A surface that mixes charged and nonpolar side chains poses a double problem for a binder, which must cover the greasy patches without stranding the charges beside them. The site examined here was such a surface, largely helical, on an LpdD-like chaperone-like domain-containing protein from Clostridium. The binder was a nanobody, numbered sequentially along its chain rather than by an antibody scheme. All structures and outcomes were computed, so every statement about binding is a prediction from a modelled interface, not a measurement.

Target sequence: MIQINRKLNRIEIQLVAFDMGKDICIILTGGEAHLGSVTIGIQDYSPETFPIGTHKEYVITEMLGEILKKRYSGNFAICCGIHLDNITKEEISDITSLSCQMVEEMCLQLKMKE

Starting nanobody: QVQLVESGGGSVQPGESLRLSCQASGRDFTIIKMAWYRQAPGKQRELVARIFGGSIISYGDSAWGRFTISRDNTRNTVYLQMTSLNVEDTAVYYCNGFIVDEDSGDFGDDYWGRGTQVTVSS

Predicted complex (target, then binder):
């Protein structure tokens, strides 16, 4: 199990990754946790994203799915739910950047375990 | 409100190239993702290419190896360079952006352009 935490002002995001053999399940949460989007990567296919209701985290899971497609050879699932009351444009940009950094760090930790 | 305007469509012969442009305009917005989709008559709209930020890029199956997406942040413009065009590339090409503006109360929203026609025929 890999666990990565990032804090920037009131933004607190946690990434938890569970190995499933050669595959991986990733949970990205922040603020009032929920399930806003799932992106699934299957070897030899483009990742598919499933937004939940009207939640907009699909932009995050889509982006992270493209990173993982290039960096990880196994199948993956990325679940994301991040909610901050009165979220600002700047905070959305920060969350996007932090999420990328956290997935990159996760990939580095996976590579070092090999 | 943010508007997306495509340009650069037209008619070409097989093997030729085209460059599509899409410019985002509006007041005080941030672009999270830009993308090109296309829709041929009688077919479903499909992803051609997308770019998150300046560097995270993916291509749809039909575009891989022939098309290149790029972004000019100073002009809020995304480009699609299409090479080795064939008849199957004939479609309306739509610009899409996931954009945060002053009126966004959440993570932002998807915006769509009106599309530009690309026709490849001999």
């Amino acid at each position: 199990m890999i666990q990565i935490n990032r804090k920037l002002n009131r933004i607190e995001i946690q990434l938890v990754a569970f190995d499933m053999g050669k595959d991986i399940c990733i949970i990205l949460t922040g603020g009032e946790a929920h399930l806003g989007s799932v992106t699934i990567g299957i070897q030899d296919y483009s990742p598919e994203t499933f937004p939940i209701g009207t939640h907009k985290e699909y932009v995050i899971t889509e982006m992270l799915g493209e990173i993982l497609k290039k960096r990880y050879s196994g199948n993956f699932a990325i679940c994301c739910g991040i909610h901050l009351d009165n979220i600002t444009k700047e905070e959305i940009s920060d969350i996007t950047s932090l999420s990328c950094q956290m997935v990159e760090e996760m990939c580095l930790q996976l590579k070092m375990k090999e | 409100q943010v508007q997306l305007v495509e340009s650069g469509g037209g008619s070409v012969q097989p093997g030729e190239s085209l460059r599509l442009s899409c410019q985002a305009s509006g007041r005080d917005f941030t672009i999270i993702k830009m993308a090109w989709y296309r829709q041929a008559p009688g077919k479903q709209r499909e992803l051609v290419a997308r770019i998150f930020g300046g560097s995270i890029i993916s291509y749809g199956d039909s575009a891989w190896g022939r098309f290149t997406i790029s972004r000019d942040n100073t002009r809020n413009t995304v480009y699609l360079q299409m090479t080795s065009l064939n008849v199957e590339d004939t479609a309306v090409y739509y610009c899409n952006g996931f954009i945060v503006d002053e009126d966004s109360g959440d993570f932002g929203d998807d915006y769509w352009g009106r599309g530009t026609q690309v026709t490849v025929s001999s």

In the starting model, the nanobody's CDR1 lay against target Val59, Glu62 and Lys89. CDR2 followed the target from Glu62 to Lys70, while CDR3 covered Lys56 through Val59 and reached Ile82, Lys89, Ile92 and Ile95.

## Round 1: positions 98 and 107

Isoleucine in place of Phe98 and tyrosine in place of Phe107, both in CDR3, were together expected to reduce affinity sharply. Phe98 had rested on target Lys56, Tyr58 and Val59, and Phe107 on target Lys56, Glu57, Ile82, Ile92 and Ile95. The variant could not be placed reliably. Losing one ring or pushing a hydroxyl among the isoleucines could have been responsible.

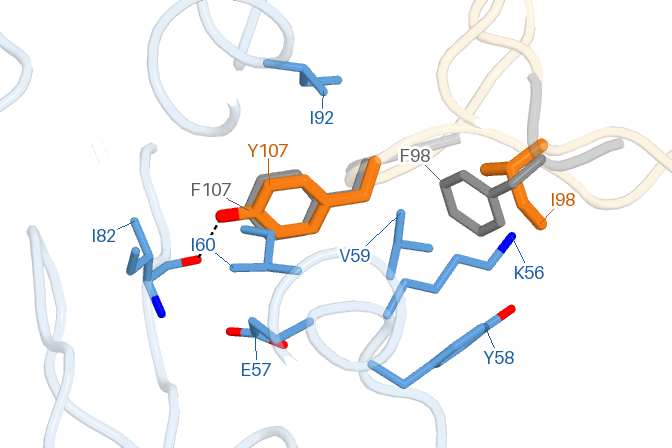
Isoleucine in place of Phe98 and tyrosine in place of Phe107, with old side chains gray, new ones orange, and target residues including Tyr58 and Ile92 blue. The close-ups each come from a single predicted structure, whose polar contacts are dashed; only those that persist from model to model count as bonds in the text.

## Round 2: positions 107 and 108

A large drop in affinity was expected from histidine in place of Phe107 with valine in place of Gly108. Gly108 had only grazed target Lys56 and Ile92, and no dependable binding mode emerged. A polar imidazole may have suited the isoleucine patch poorly, or valine may have restricted the CDR3 backbone.

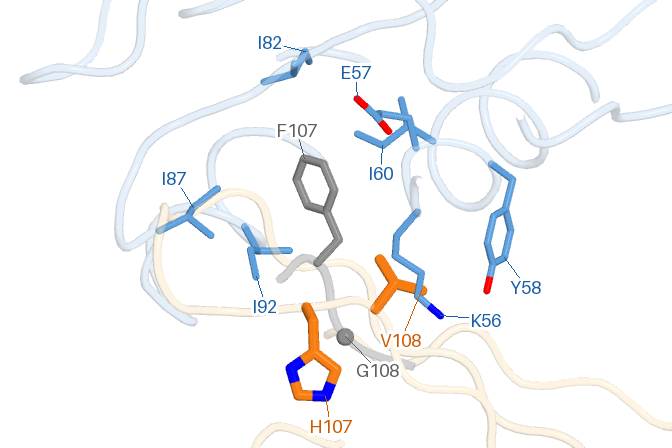
Histidine in place of Phe107 and valine in place of Gly108, laid onto the earlier pose near target Lys56, Ile82 and Ile92.

## Round 3: position 58

Tyrosine in place of Ser58, in CDR2, was expected to reduce affinity greatly. The serine had sat against target Glu66 and hydrogen-bonded to it. With tyrosine the complex became uncertain, perhaps because the ring needed more room than was available.

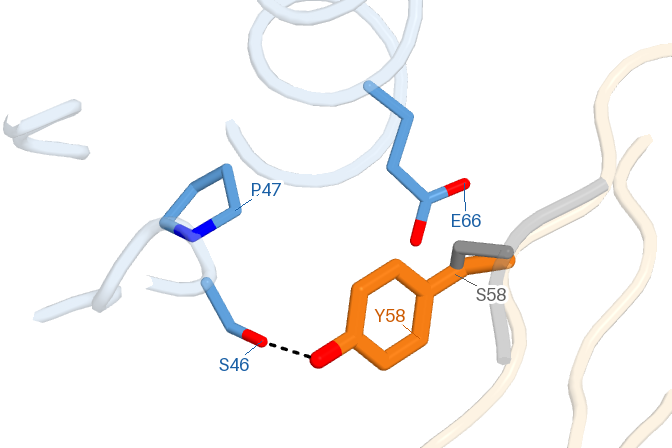
Tyrosine in place of Ser58, with target Ser46, Pro47 and Glu66.

## Round 4: position 98

With leucine in place of Phe98, expected affinity fell steeply. No trustworthy arrangement replaced the phenylalanine's contacts with target Lys56, Tyr58 and Val59. Because leucine is also hydrophobic, the result suggested that the ring's size and flat shape mattered.

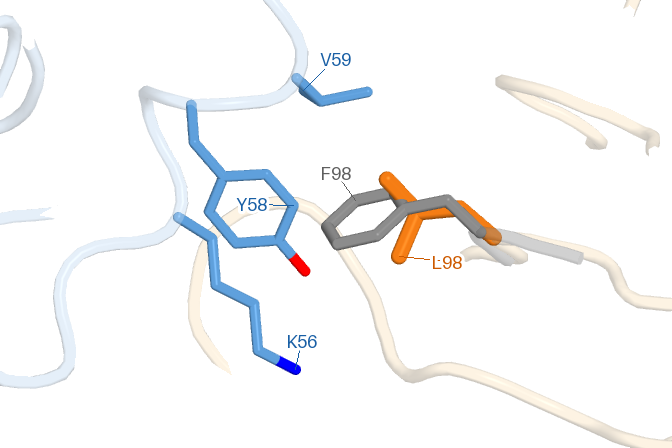
Leucine in place of Phe98, with target Lys56, Tyr58 and Val59.

## Round 5: position 102

Aspartate in place of Glu102, in CDR3, was expected to enhance affinity, and this variant became the running best. The glutamate had made no consistent target contact, whereas the aspartate brushed target Lys89. The shorter side chain may have held its negative charge more favorably near the lysine, although so light a contact explained little.

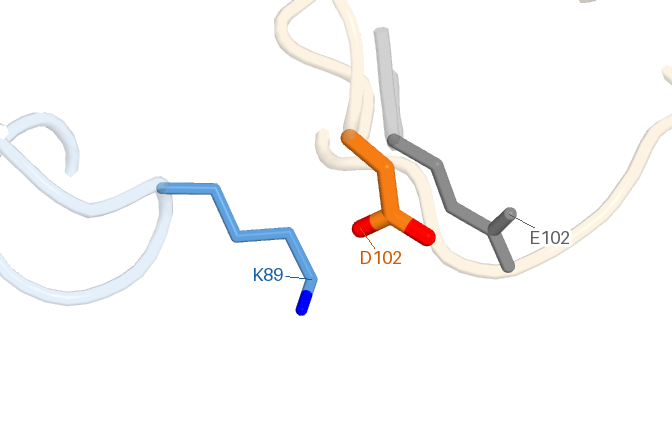
Aspartate in place of Glu102, with target Lys89.

## Round 6: position 56

Glycine in place of Ile56 left expected affinity far below that of the running best. This CDR2 isoleucine had nestled against target Met63 and Ile67, and without it the nanobody found no convincing position. Removing the side chain probably uncovered that nonpolar patch and may also have loosened the loop.

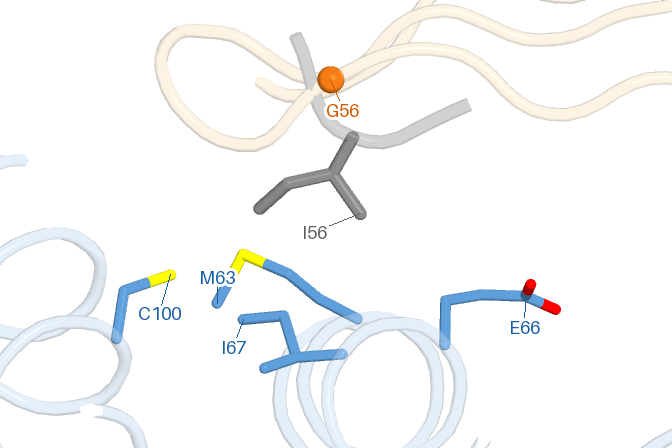
Glycine in place of Ile56, with target Met63, Glu66, Ile67 and Cys100.

## Round 7: positions 98 and 110

Combining leucine in place of Phe98 with glutamate in place of Asp110 was expected to reduce affinity severely. Both original CDR3 residues had touched target Tyr58, the aspartate through a hydrogen bond, and the variant's placement was unreliable. Leucine alone had been similarly damaging in round 4, so the glutamate's effect remained unknown.

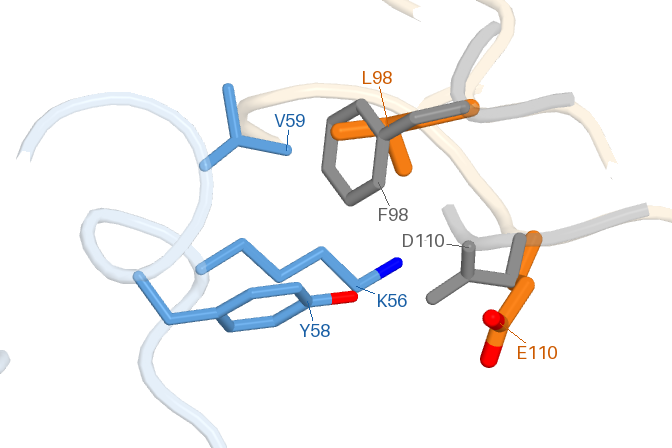
Leucine in place of Phe98 and glutamate in place of Asp110, with target Lys56, Tyr58 and Val59.

## Round 8: positions 52 and 110

Much lower affinity was expected for leucine in place of Phe52 together with arginine in place of Asp110. Phe52, in CDR2, had covered target Glu62 and Met63, while Asp110 had bonded to target Tyr58. No credible complex resulted, and the loss of the ring could not be separated from the charge reversal.

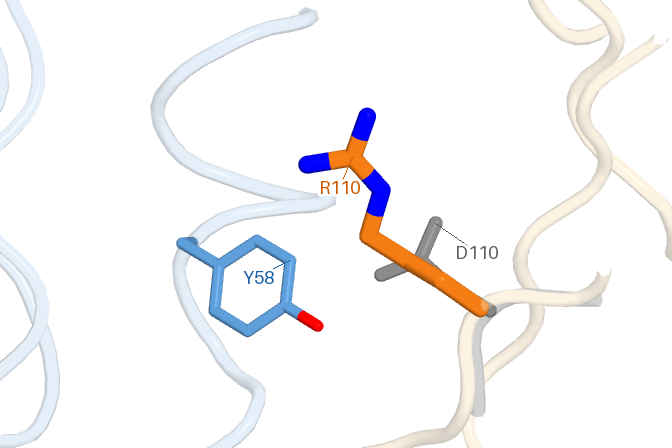
Arginine in place of Asp110, laid onto the earlier pose beside target Tyr58.

## Round 9: position 52

Arginine in place of Phe52 was expected to reduce affinity by a wide margin. Although arginine could in principle have paired with target Glu62, the model settled on no reliable orientation. The position apparently needed a ring against target Met63 and the carbon chain of Glu62 more than a complementary charge.

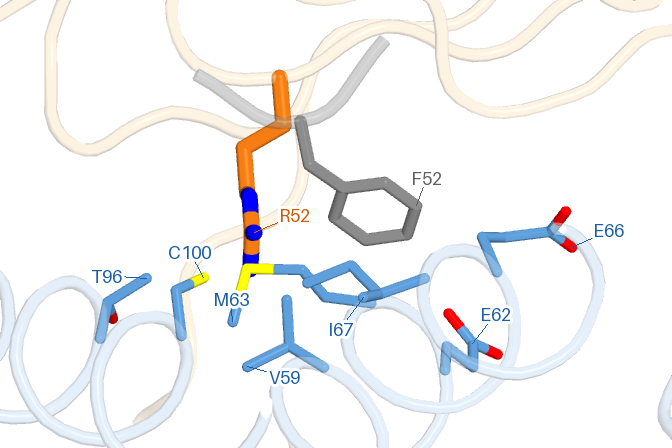
Arginine in place of Phe52, laid onto the earlier pose near target Val59, Glu62, Met63 and Glu66.

## Round 10: position 30

Isoleucine in place of Thr30, in CDR1, was expected to enhance affinity and was carried forward alongside Asp102. Both residues leaned on target Lys89. Isoleucine keeps threonine's branching but offers more nonpolar surface, which plausibly fitted the lysine's hydrocarbon stem better.

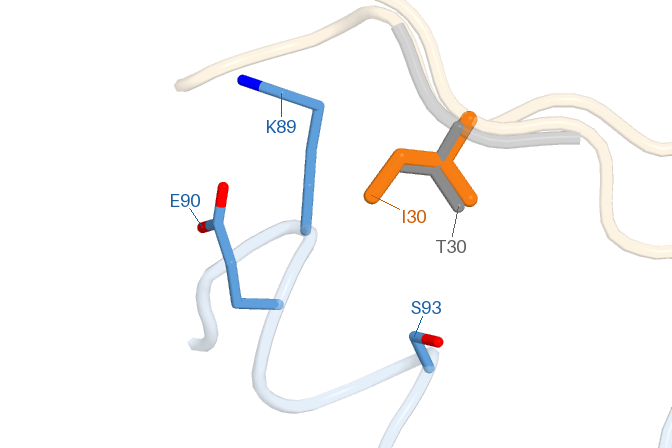
Isoleucine in place of Thr30, with target Lys89, Glu90 and Ser93.

## Round 11: position 28

Expected affinity declined with phenylalanine in place of Asp28. The CDR1 aspartate had formed a salt bridge with target Lys89, which the ring only skimmed. Nonpolar bulk seemed a poor substitute for an acid at the lysine's charged tip.

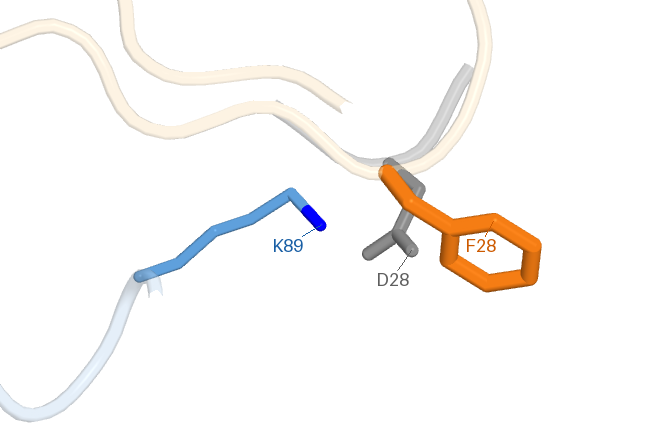
Phenylalanine in place of Asp28, with target Lys89.

## Round 12: position 58

Alanine in place of Ser58 was expected to leave affinity essentially unchanged and was not retained. In the running best, the serine touched target Glu66 without its earlier hydrogen bond, and alanine did likewise. The hydroxyl therefore appeared dispensable, pointing to bulk as the problem in round 3.

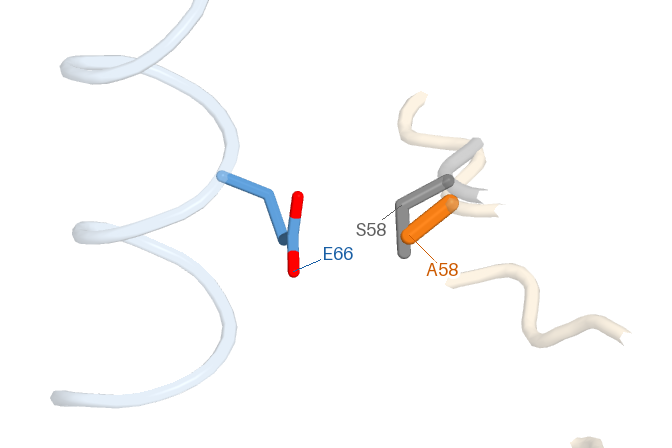
Alanine in place of Ser58, with target Glu66.

## Round 13: position 33

No appreciable change in affinity was expected from arginine in place of Lys33, and the lysine stayed. Either residue formed a salt bridge from CDR1 to target Glu62, suggesting that the shared positive charge mattered more than the group carrying it.

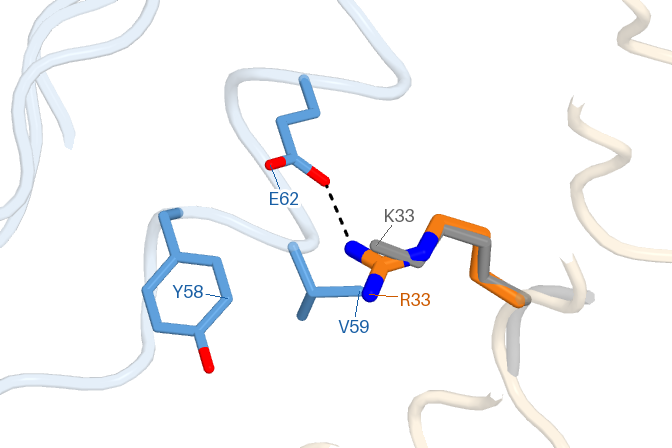
Arginine in place of Lys33, with target Tyr58, Val59 and Glu62.

## Round 14: positions 53 and 58

Glutamine in place of Gly53 and glycine in place of Ser58, both in CDR2, were jointly expected to enhance affinity and entered the running best. Gly53 had lacked any lasting target contact. The glutamine hydrogen-bonded to target Ser93, including its backbone, and Ser97, and lay against Ser93 and Thr96. Gly58 kept only faint contact with target Glu66.

Elsewhere, nanobody Arg50, Phe52 and Ile56 gained packing against target Glu62, Val59 and Cys100, respectively. An amide suits a hydroxyl-rich surface, but neither mutation was tried alone, so the gain belonged to the pair.

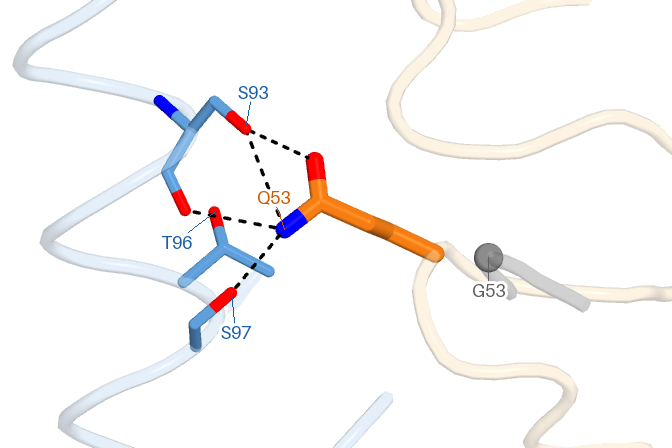
Glutamine in place of Gly53, with target Ser93, Thr96 and Ser97.

## Round 15: position 110

Tyrosine in place of Asp110 was expected to reduce affinity. It still touched target Tyr58 but lacked the aspartate's hydrogen bond, and nanobody Phe98 lost its own contact with that ring. New contacts from nanobody Lys33 to target Val59 and from the Gly108 backbone to target Lys56 apparently did not compensate.

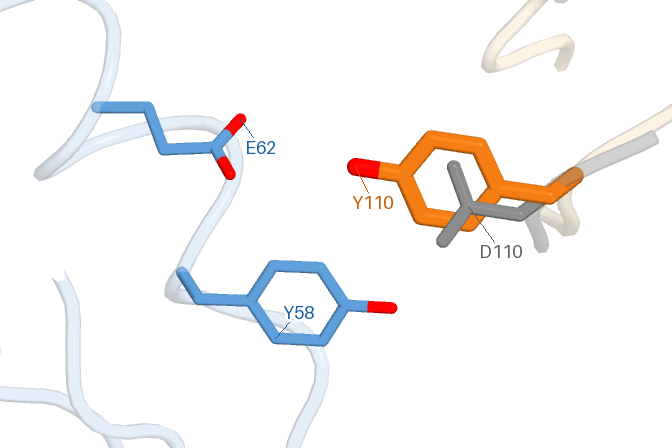
Tyrosine in place of Asp110, with target Tyr58 and Glu62.

## Round 16: position 32

Aspartate in place of Ile32, in CDR1, lowered the expected affinity. The isoleucine had fitted against target Val59, Ile92 and Ser93, whereas the aspartate made only glancing contacts with Val59, Ile92 and Thr96. Nanobody Ile30 and Phe52 also lost packing, although Tyr59 and Asp61 gained contacts around target Ser46. A carboxylate was probably costly in this largely nonpolar setting.

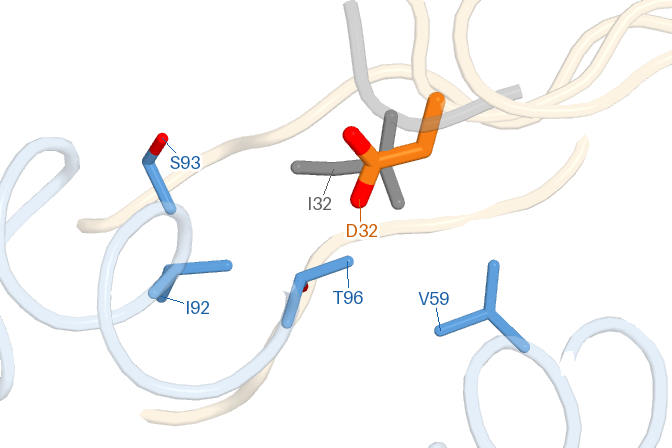
Aspartate in place of Ile32, with target Val59, Ile92, Ser93 and Thr96.

## Round 17: position 98

Glutamate in place of Phe98 was expected to reduce affinity. It touched target Tyr58 and Val59 and hydrogen-bonded to the tyrosine, but gave up packing on target Lys56, while nanobody Asp110 lost its hold on Tyr58. The two acids may have competed for one partner, and added contacts at nanobody positions 106 to 108 did not offset this. The contacts did not explain why glutamate cost less than leucine had, though the background had since changed.

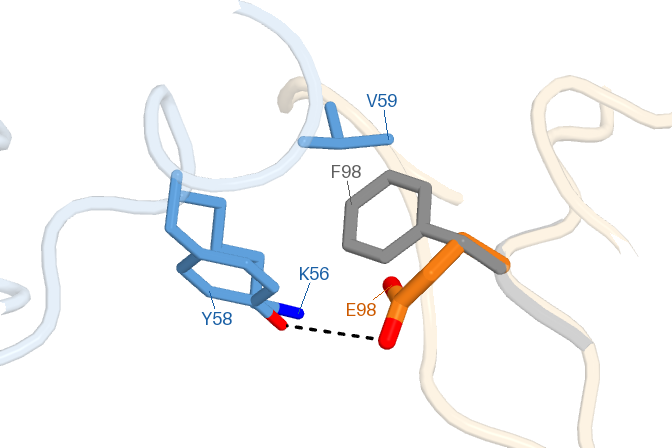
Glutamate in place of Phe98, with target Lys56, Tyr58 and Val59.

## The resulting design

The overall best was the round 14 design, carrying Ile30, Gln53, Gly58 and Asp102. Its interface was modelled with confidence, and its expected affinity was far above that of the start. In this model Asp102 formed a salt bridge and a backbone hydrogen bond with target Lys89, despite lying near the like charge of target Glu90.

Final nanobody: QVQLVESGGGSVQPGESLRLSCQASGRDFIIIKMAWYRQAPGKQRELVARIFQGSIIGYGDSAWGRFTISRDNTRNTVYLQMTSLNVEDTAVYYCNGFIVDDDSGDFGDDYWGRGTQVTVSS

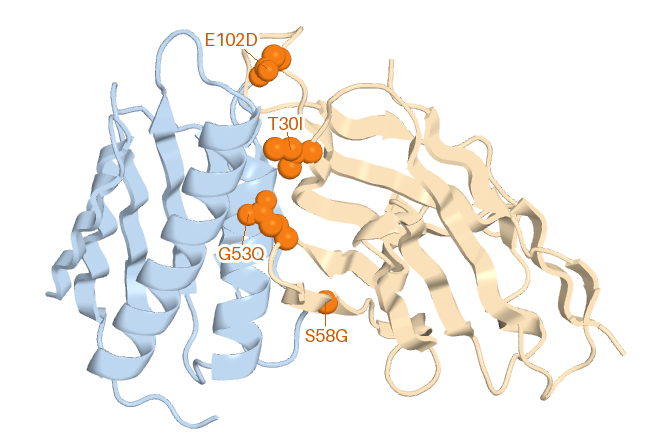
The whole final complex, with the target pale blue, the nanobody pale orange and side chains that differ from the start as orange spheres.

The predictions favored a nonpolar core on the nanobody: Phe52 over target Val59 and Met63, Phe98 against Tyr58 and Val59, Ile32 between Val59 and Ile92, and Ile56 on Met63, Ile67 and Cys100. Phe107 covered target Ile60, Ile82 and Ile92, though it was changed only in combination.

Around this core they favored matched polar groups. Target Lys89 was best served by aspartates at nanobody positions 28 and 102, with isoleucine at 30 alongside. Target Glu62 accepted lysine or arginine at 33, and target Tyr58 favored the hydrogen bond from Asp110. Glutamine at 53, facing target Ser93 and Ser97, was favored together with glycine at 58. The salt bridges from nanobody Arg50 to target Glu62 and Glu66, and from Asp109 to target Lys56, were present but untested.

The predictions disfavored replacing the core phenylalanines, putting charge at nanobody positions 32, 52 or 98, stripping the side chain from 56, adding bulk at 58, and trading the acids at 28 or 110 for aromatic rings.